# Editing a minibinder against a clostridial FeoA domain protein

The target is a FeoA domain protein from Clostridia.

Target sequence: MKNIMKLSEVPVNYTAKIINNHLKGLPKQRLLDLGIIKGSKIYVLRKSAWGDPTAYFVKGTCIALRVEEANNIEVELWD

Starting binder: SSEEIRKAVKKMREVFVEPGENAGDTFILVVKGKKVRVYIPDENDSEEIYEFELDSEELKDEFYRALREEVGFSEEELEIMKEFAN

The two are predicted to dock like this:
């Protein structure tokens, strides 16, 4: 049984594996162009001072996403 | 240039530090070698792109210092970014 969760639910300093990217528009296209796809390892770096957005690190790229965007990325925890 | 660095960092600070700014704001920061690219997507299916090169040690120092001081990255996080840039 897979334990798929939203990227927004992954705690800071944890690593997850991307399962599905349901983002829309240019942000989705930018991630795909950078090779950030299903199976990519994504690390939750830190939350902003106000708790949103959250900074993520994946394949040398730092991405700041708000909760509503991170909710559109399905992941599983990386063991 | 310093002007390009300041513009890009200002945008990232606006996304990451400024409170109450709007849903949908993001940035994507890519550093490869001496080249920096920052994408600032907006809600209208468009984006701003800041692209410049860190051609000197002075510019490298300025850029990473600005990330630490204005955007809030830790020294450890900056070291990871520097490693991937190579």
């Amino acid at each position: 049984m897979k334990n798929i969760m939203k990227l927004s639910e992954v705690p800071v300093n944890y690593t997850a594996k991307i399962i599905n990217n349901h983002l829309k528009g240019l942000p989705k296209q930018r991630l795909l162009d950078l090779g950030i796809i299903k199976g990519s390892k994504i690390y939750v770096l830190r939350k902003s001072a106000w708790g949103d957005p959250t900074a993520y690190f994946v394949k040398g790229t730092c991405i700041a996403l708000r909760v509503e965007e991170a909710n559109n990325i399905e992941v599983e925890l990386w063991d | 240039s310093s002007e390009e660095i300041r513009k890009a960092v200002k945008k990232m600070r606006e996304v990451f530090v400024e409170p109450g700014e709007n849903a949908g704001d993001t940035f994507i920061l890519v550093v490869k070698g001496k080249k920096v690219r920052v994408y600032i997507p907006d809600e209208n299916d468009s984006e701003e792109i800041y692209e410049f090169e860190l051609d000197s040690e002075e510019l490298k120092d300025e850029f990473y210092r600005a990330l630490r001081e204005e955007v809030g990255f830790s020294e450890e996080e900056l070291e990871i970014m520097k490693e991937f840039a190579n």

All structures and outcomes here are computed, from predicted interfaces and their comparison, rather than measured.

## The first helix and strand

Round 1 pairs Val15Met with Phe16Pro in the binder's first helix. Val15 grazes target Pro53 and Ala64, while Phe16 lies against both, plus Arg46, Lys47, Ser48 and Ala55. The variant ranks far worse than the start and cannot be placed reliably on the target. Proline probably disturbs the helix as well as removing the aromatic ring, though neither edit is tested alone.

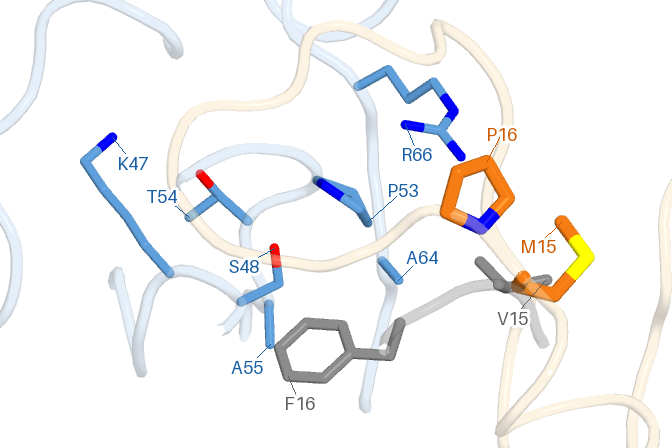
Val15Met and Phe16Pro overlaid on the earlier pose near target Pro53 and Ala64, with old side chains gray, new ones orange and target residues blue. Only one of the repeated predictions is pictured each time, with dashes for its possible hydrogen bonds; the description keeps to bonds found in a majority of the models.

Round 2 puts a larger ring on the same patch with Phe16Trp. The modelled interface deteriorates. Tryptophan keeps the old contacts and adds target Thr54, so lost contacts are not the explanation; perhaps the indole fits less comfortably.

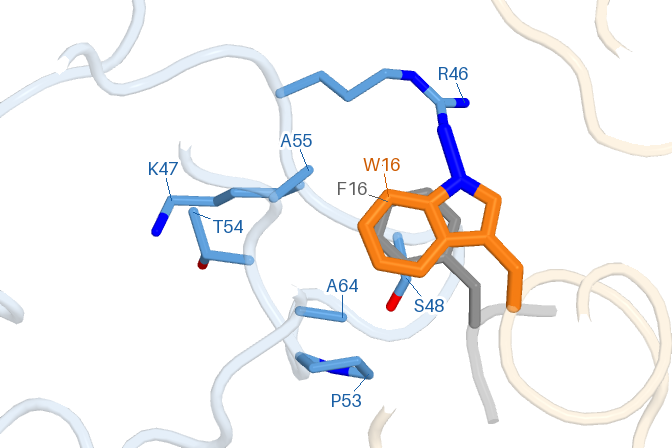
Phe16Trp beside target Arg46, Pro53, Thr54 and Ala55.

In round 3, Thr26Ile replaces a first-strand residue that only brushes target Ala64, Leu65 and Glu69. This design ranks better and becomes the running best. Isoleucine settles against target Pro27, Leu65 and Glu69, although binder Phe16 loses target Ala64. It keeps the beta branching that suits a strand and probably buries more nonpolar surface.

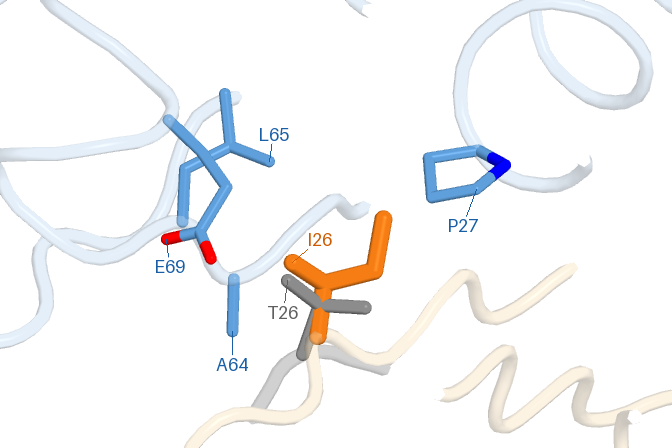
Thr26Ile with target Pro27, Ala64, Leu65 and Glu69.

## The third helix and second strand

Round 4 makes Glu77Asp in the third helix, where glutamate rests on target Leu45 and Arg46 and forms a salt bridge with the latter. Predicted binding tightens, and the edit is kept. Aspartate retains the bridge and the Leu45 contact, while binder Phe16 regains target Ala64 and adds a backbone hydrogen bond to Ser48. The shorter acid may hold the same charge pair with less flexibility.

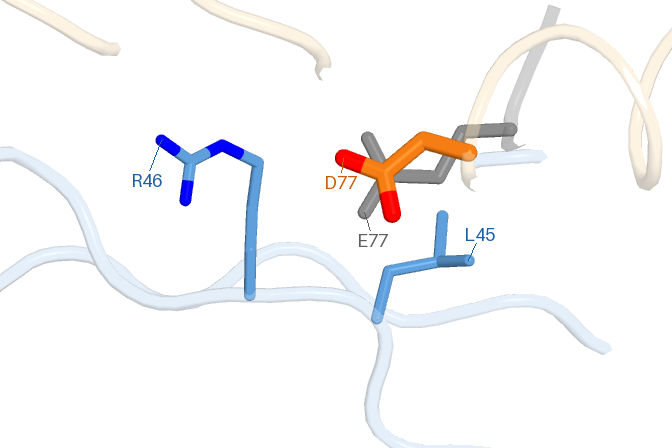
Glu77Asp with target Leu45 and Arg46.

One turn along, round 5 tries Ile80Leu at a residue touching target Phe57. The ranking is essentially unchanged, so the running best stands. Leucine meets the same ring, apparently serving equally well.

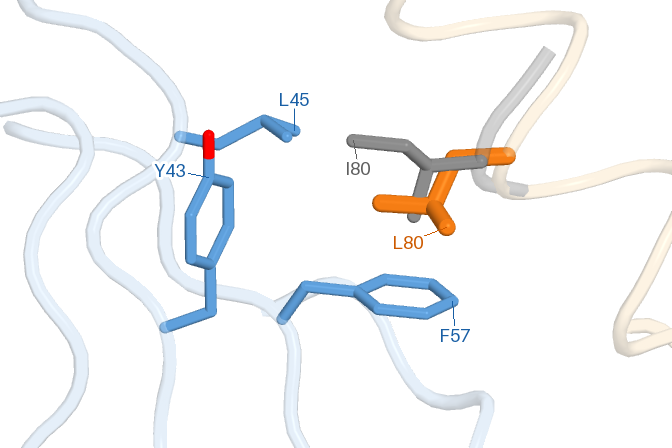
Ile80Leu near target Tyr43, Leu45 and Phe57.

Round 6 brings Pro41Ile to the second strand, where proline contacts target Leu26 and Pro27. It ranks about level and is set aside. Isoleucine keeps both partners. Binder Asp45 gains contacts with target Gly25 and Leu26, including a hydrogen bond to the Leu26 backbone, but binder Phe16 loses its bond to target Ser48, possibly offsetting the gain.

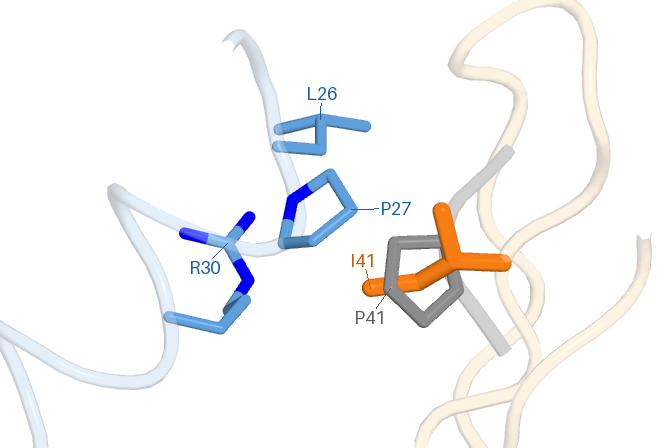
Pro41Ile near target Leu26, Pro27 and Arg30.

Round 7 combines Pro41Ile and Ile80Leu with Met81Ile, replacing a methionine that touches target Cys62. The modelled interface improves, and all three edits carry forward. Ile41 now also reaches target Arg30, Leu80 stays on target Phe57, and Ile81 skims that ring. The binder's Asp45 contacts reappear, while its Phe16 and Ile28 lose some. Met81Ile is never tried alone, so the gain could come from it or from the combination.

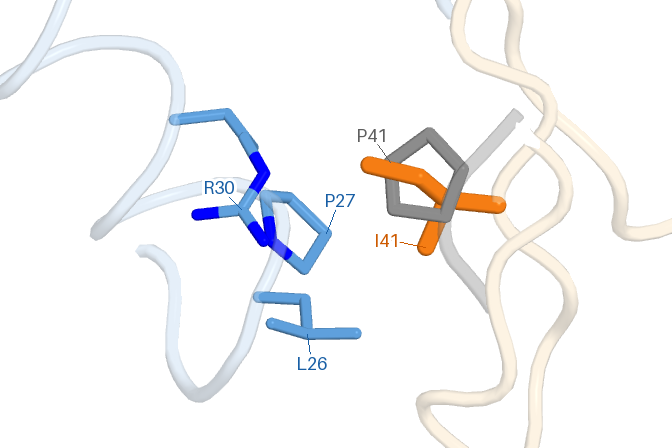
Pro41Ile, one of the combined edits, with target Leu26, Pro27 and Arg30.

## The sheet and nearby loops

Round 8 makes Ala23Tyr and Glu47Arg. Ala23, in a loop, has a backbone hydrogen bond to target Arg66; Glu47, on the third strand, touches target Leu26 and pairs with Arg30. The variant is predicted to bind far more weakly. Tyr23 finds no stable partner, and Arg47 puts a positive charge beside target Arg30. Trading a salt bridge for repulsion is a likely cause, though the tyrosine may contribute.

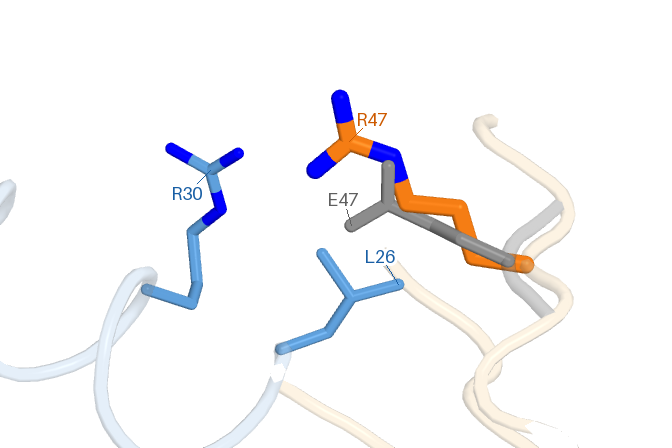
Glu47Arg with target Leu26 and Arg30.

Round 9 changes that loop alanine alone, with Ala23Val. The ranking hardly moves, and alanine stays. Valine loses the bond to target Arg66, while binder Phe16 recovers target Ala64, suggesting that the bond is dispensable.

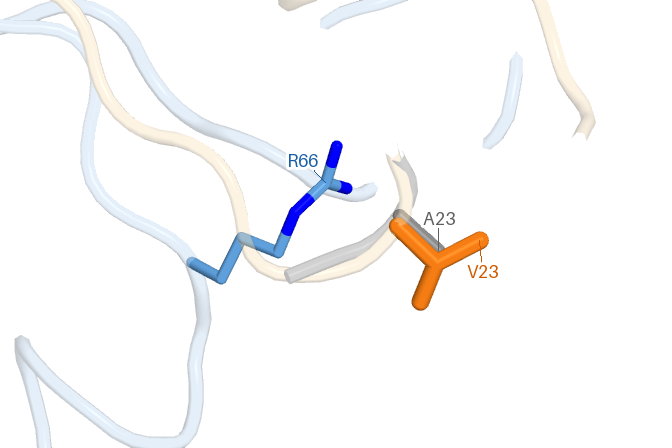
Ala23Val beside target Arg66.

Ile26Ala, Tyr39Trp and Gly72Ser arrive together in round 10. Ile26 sits against target Pro27, Leu65 and Glu69, second-strand Tyr39 leans on target Arg30, and loop residue Gly72 just reaches target Arg46. The result ranks far worse. Trp39 adds target Leu34 and Ser72 makes a backbone hydrogen bond to target Arg46, but Ala26 only grazes the surface. The lost isoleucine packing may outweigh those additions.

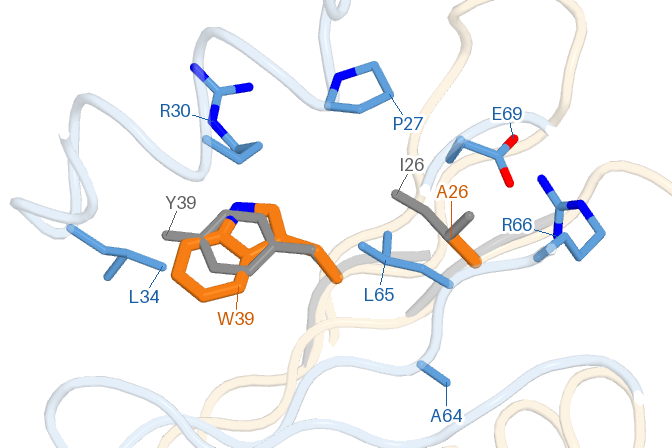
Ile26Ala and Tyr39Trp among target Pro27, Arg30, Leu34 and Leu65.

Round 11 couples Ile28Asp, at a first-strand residue lying on target Ile63, with Ser46Asn, at one brushing target Leu26. The modelled interface deteriorates sharply. Asp28 touches target Arg30 and Ile63, while Asn46 has no lasting contact. Binder Val17 also loses its backbone hydrogen bond to target Trp50, and binder Val30 leaves target Leu34. Pressing a carboxylate against a hydrophobic side chain is plausibly costly, even with an arginine nearby.

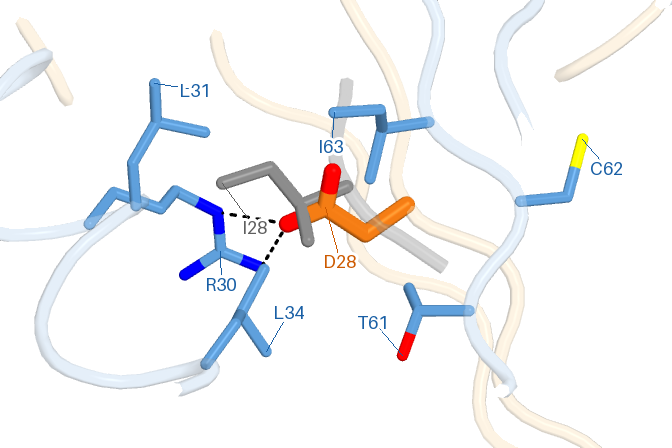
Ile28Asp near target Arg30, Leu34 and Ile63.

Round 12 makes Ala23Gly and Asp25Asn in the loop facing target Arg66, which Ala23 hydrogen-bonds and Asp25 scarcely reaches. The pair ranks better and joins the running best. Gly23 only grazes that arginine and Asn25 has no steady partner, but binder Phe16 regains its bond to target Ser48 and binder Pro19 meets target Pro53. The local contacts do not explain the gain; the altered loop may let its neighbours seat better.

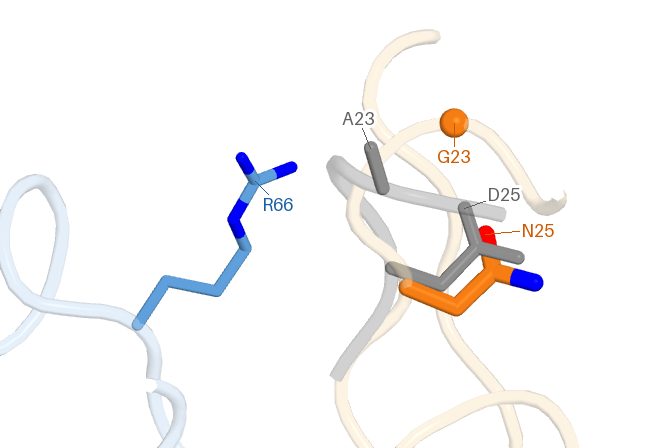
Ala23Gly and Asp25Asn beside target Arg66.

## Across the helices and strands

Round 13 introduces Phe16His and Leu80Glu. Phe16 now spans target Arg46 to Ser48 and Pro53 to Ala55, and Leu80 touches target Tyr43 and Phe57. Predicted binding is much weaker. Histidine keeps only target Ser48, Pro53 and Ala55, and glutamate only Tyr43. Both edits put polar groups where hydrophobic ones packed, so either could be responsible.

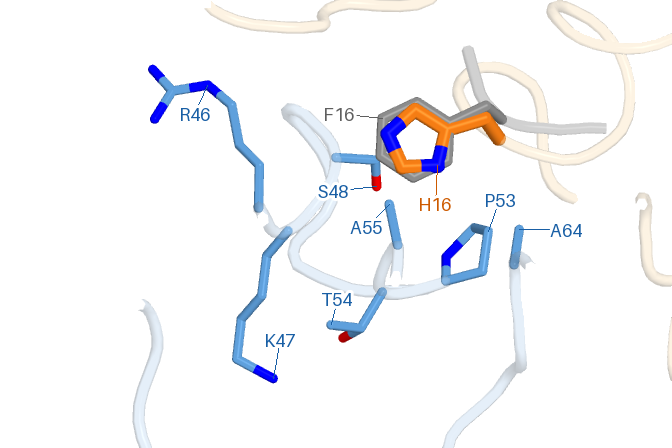
Phe16His with target Arg46, Lys47, Ser48, Pro53 and Ala55.

In round 14, Phe16Met and Ile26Phe alter the residues on the target's Pro53 and Leu65 patches, while Leu29Gly removes a side chain lying on target Cys62. This variant ranks far below the running best. Met16 holds only target Ala55, Phe26 trades target Glu69 for Ala64, and Gly29 keeps just its backbone hydrogen bond to Cys62. Binder Asp77 also loses its salt bridge. Thinner packing probably matters, but no single edit can be blamed.

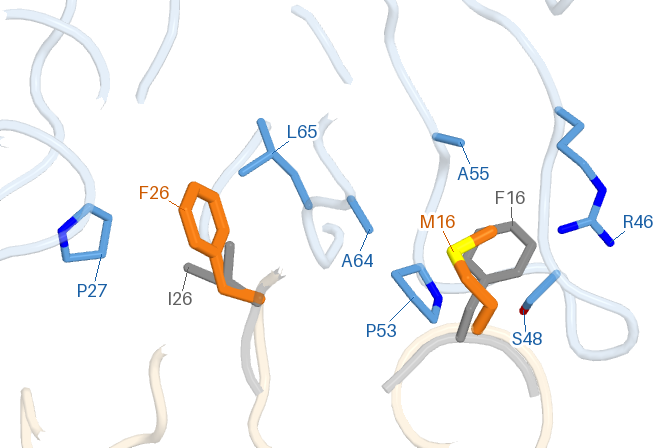
Phe16Met and Ile26Phe among target Pro27, Pro53, Ala55 and Leu65.

Round 15 applies Ile26Thr alone, opposite target Pro27, Leu65 and Glu69. The modelled interface deteriorates greatly. Threonine makes only glancing contacts, and those gained in round 12 disappear. Together with round 3, this supports a need for hydrophobic bulk here, since beta branching alone does not suffice.

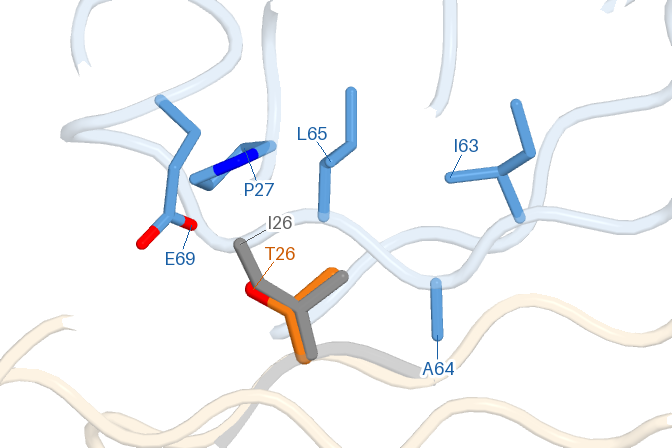
Ile26Thr with target Pro27, Ala64, Leu65 and Glu69.

Round 16 tries Ser46Met, at the fringe of target Leu26, and Asp77Trp, replacing the acid that touches target Leu45 and pairs with Arg46. The design ranks worse. Met46 remains peripheral, while Trp77 covers target Leu45, Arg46 and Ala55. The salt bridge is gone, as is binder Ser74's hydrogen bond to the same arginine, and the extra packing seemingly cannot compensate.

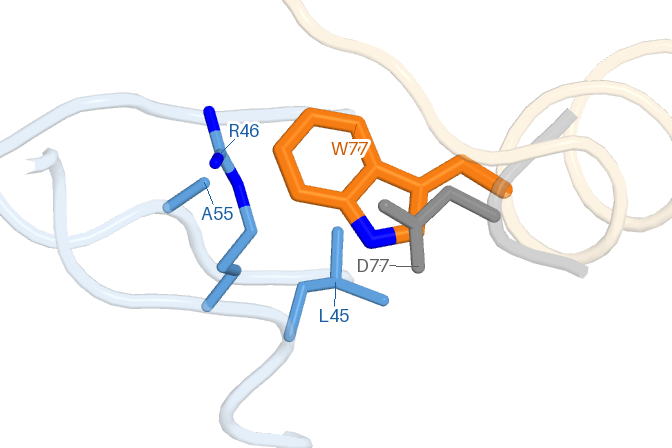
Asp77Trp with target Leu45, Arg46 and Ala55.

Round 17 combines Tyr39Phe, Glu47Asn and Phe84Met. Tyr39 and Glu47 both engage target Arg30, while Phe84, in the third helix, rests on target Phe57 and Gly60. The variant is predicted to bind more weakly. Phe39 keeps its contact and Met84 adds target Thr61, but Asn47 forms no salt bridge and binder Asp45 loses its hydrogen bond to target Leu26. The missing charge pair would fit with round 8, though neither round isolates it.

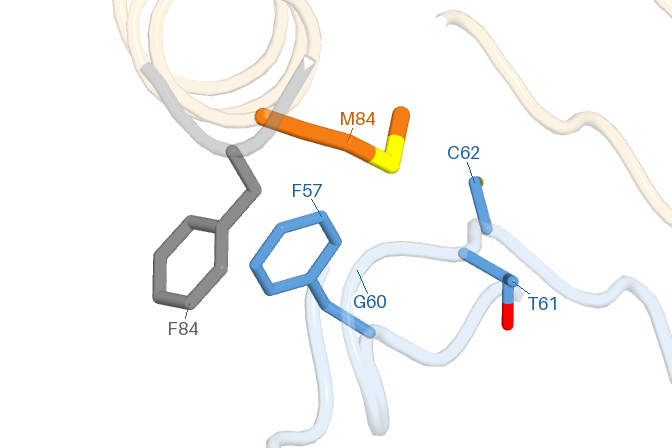
Phe84Met near target Phe57, Gly60 and Thr61.

## The whole interface

The overall best is the design from round 12, carrying Ala23Gly, Asp25Asn, Thr26Ile, Pro41Ile, Glu77Asp, Ile80Leu and Met81Ile. It ranks far better than the start, and its interface is predicted with confidence.

Final binder: SSEEIRKAVKKMREVFVEPGENGGNIFILVVKGKKVRVYIIDENDSEEIYEFELDSEELKDEFYRALREEVGFSEEDLELIKEFAN

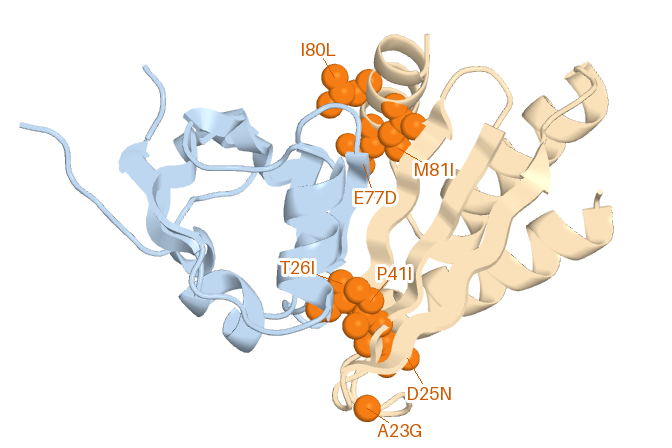
The final complex, with the target pale blue, the binder pale orange and side chains that differ from the start as orange spheres.

The predictions favor a binder whose first strand pairs with the target's, through backbone hydrogen bonds from Phe27 and Leu29 to target Ala64 and Cys62, and carries hydrophobic side chains. Isoleucine at binder position 26 has the clearest support, with Ile28 on target Ile63 also likely to matter. At binder position 16, phenylalanine beats tryptophan, and every combination that replaces it ranks far worse.

Around this core, the models favor binder Asp77 opposite target Arg46 and, less directly, Glu47 opposite target Arg30. Nonpolar binder residues at 80, 81 and 84 cover target Phe57, and Ile41 lies on target Leu26 and Pro27. The loop does well with Gly23 and Asn25 together, without a hydrogen bond to target Arg66.

The predictions argue against a small or polar residue at binder position 26. On the weaker evidence of combined edits, they also disfavor proline in the first helix, acids at positions 28 and 80, and removing or reversing the charges at 47 and 77.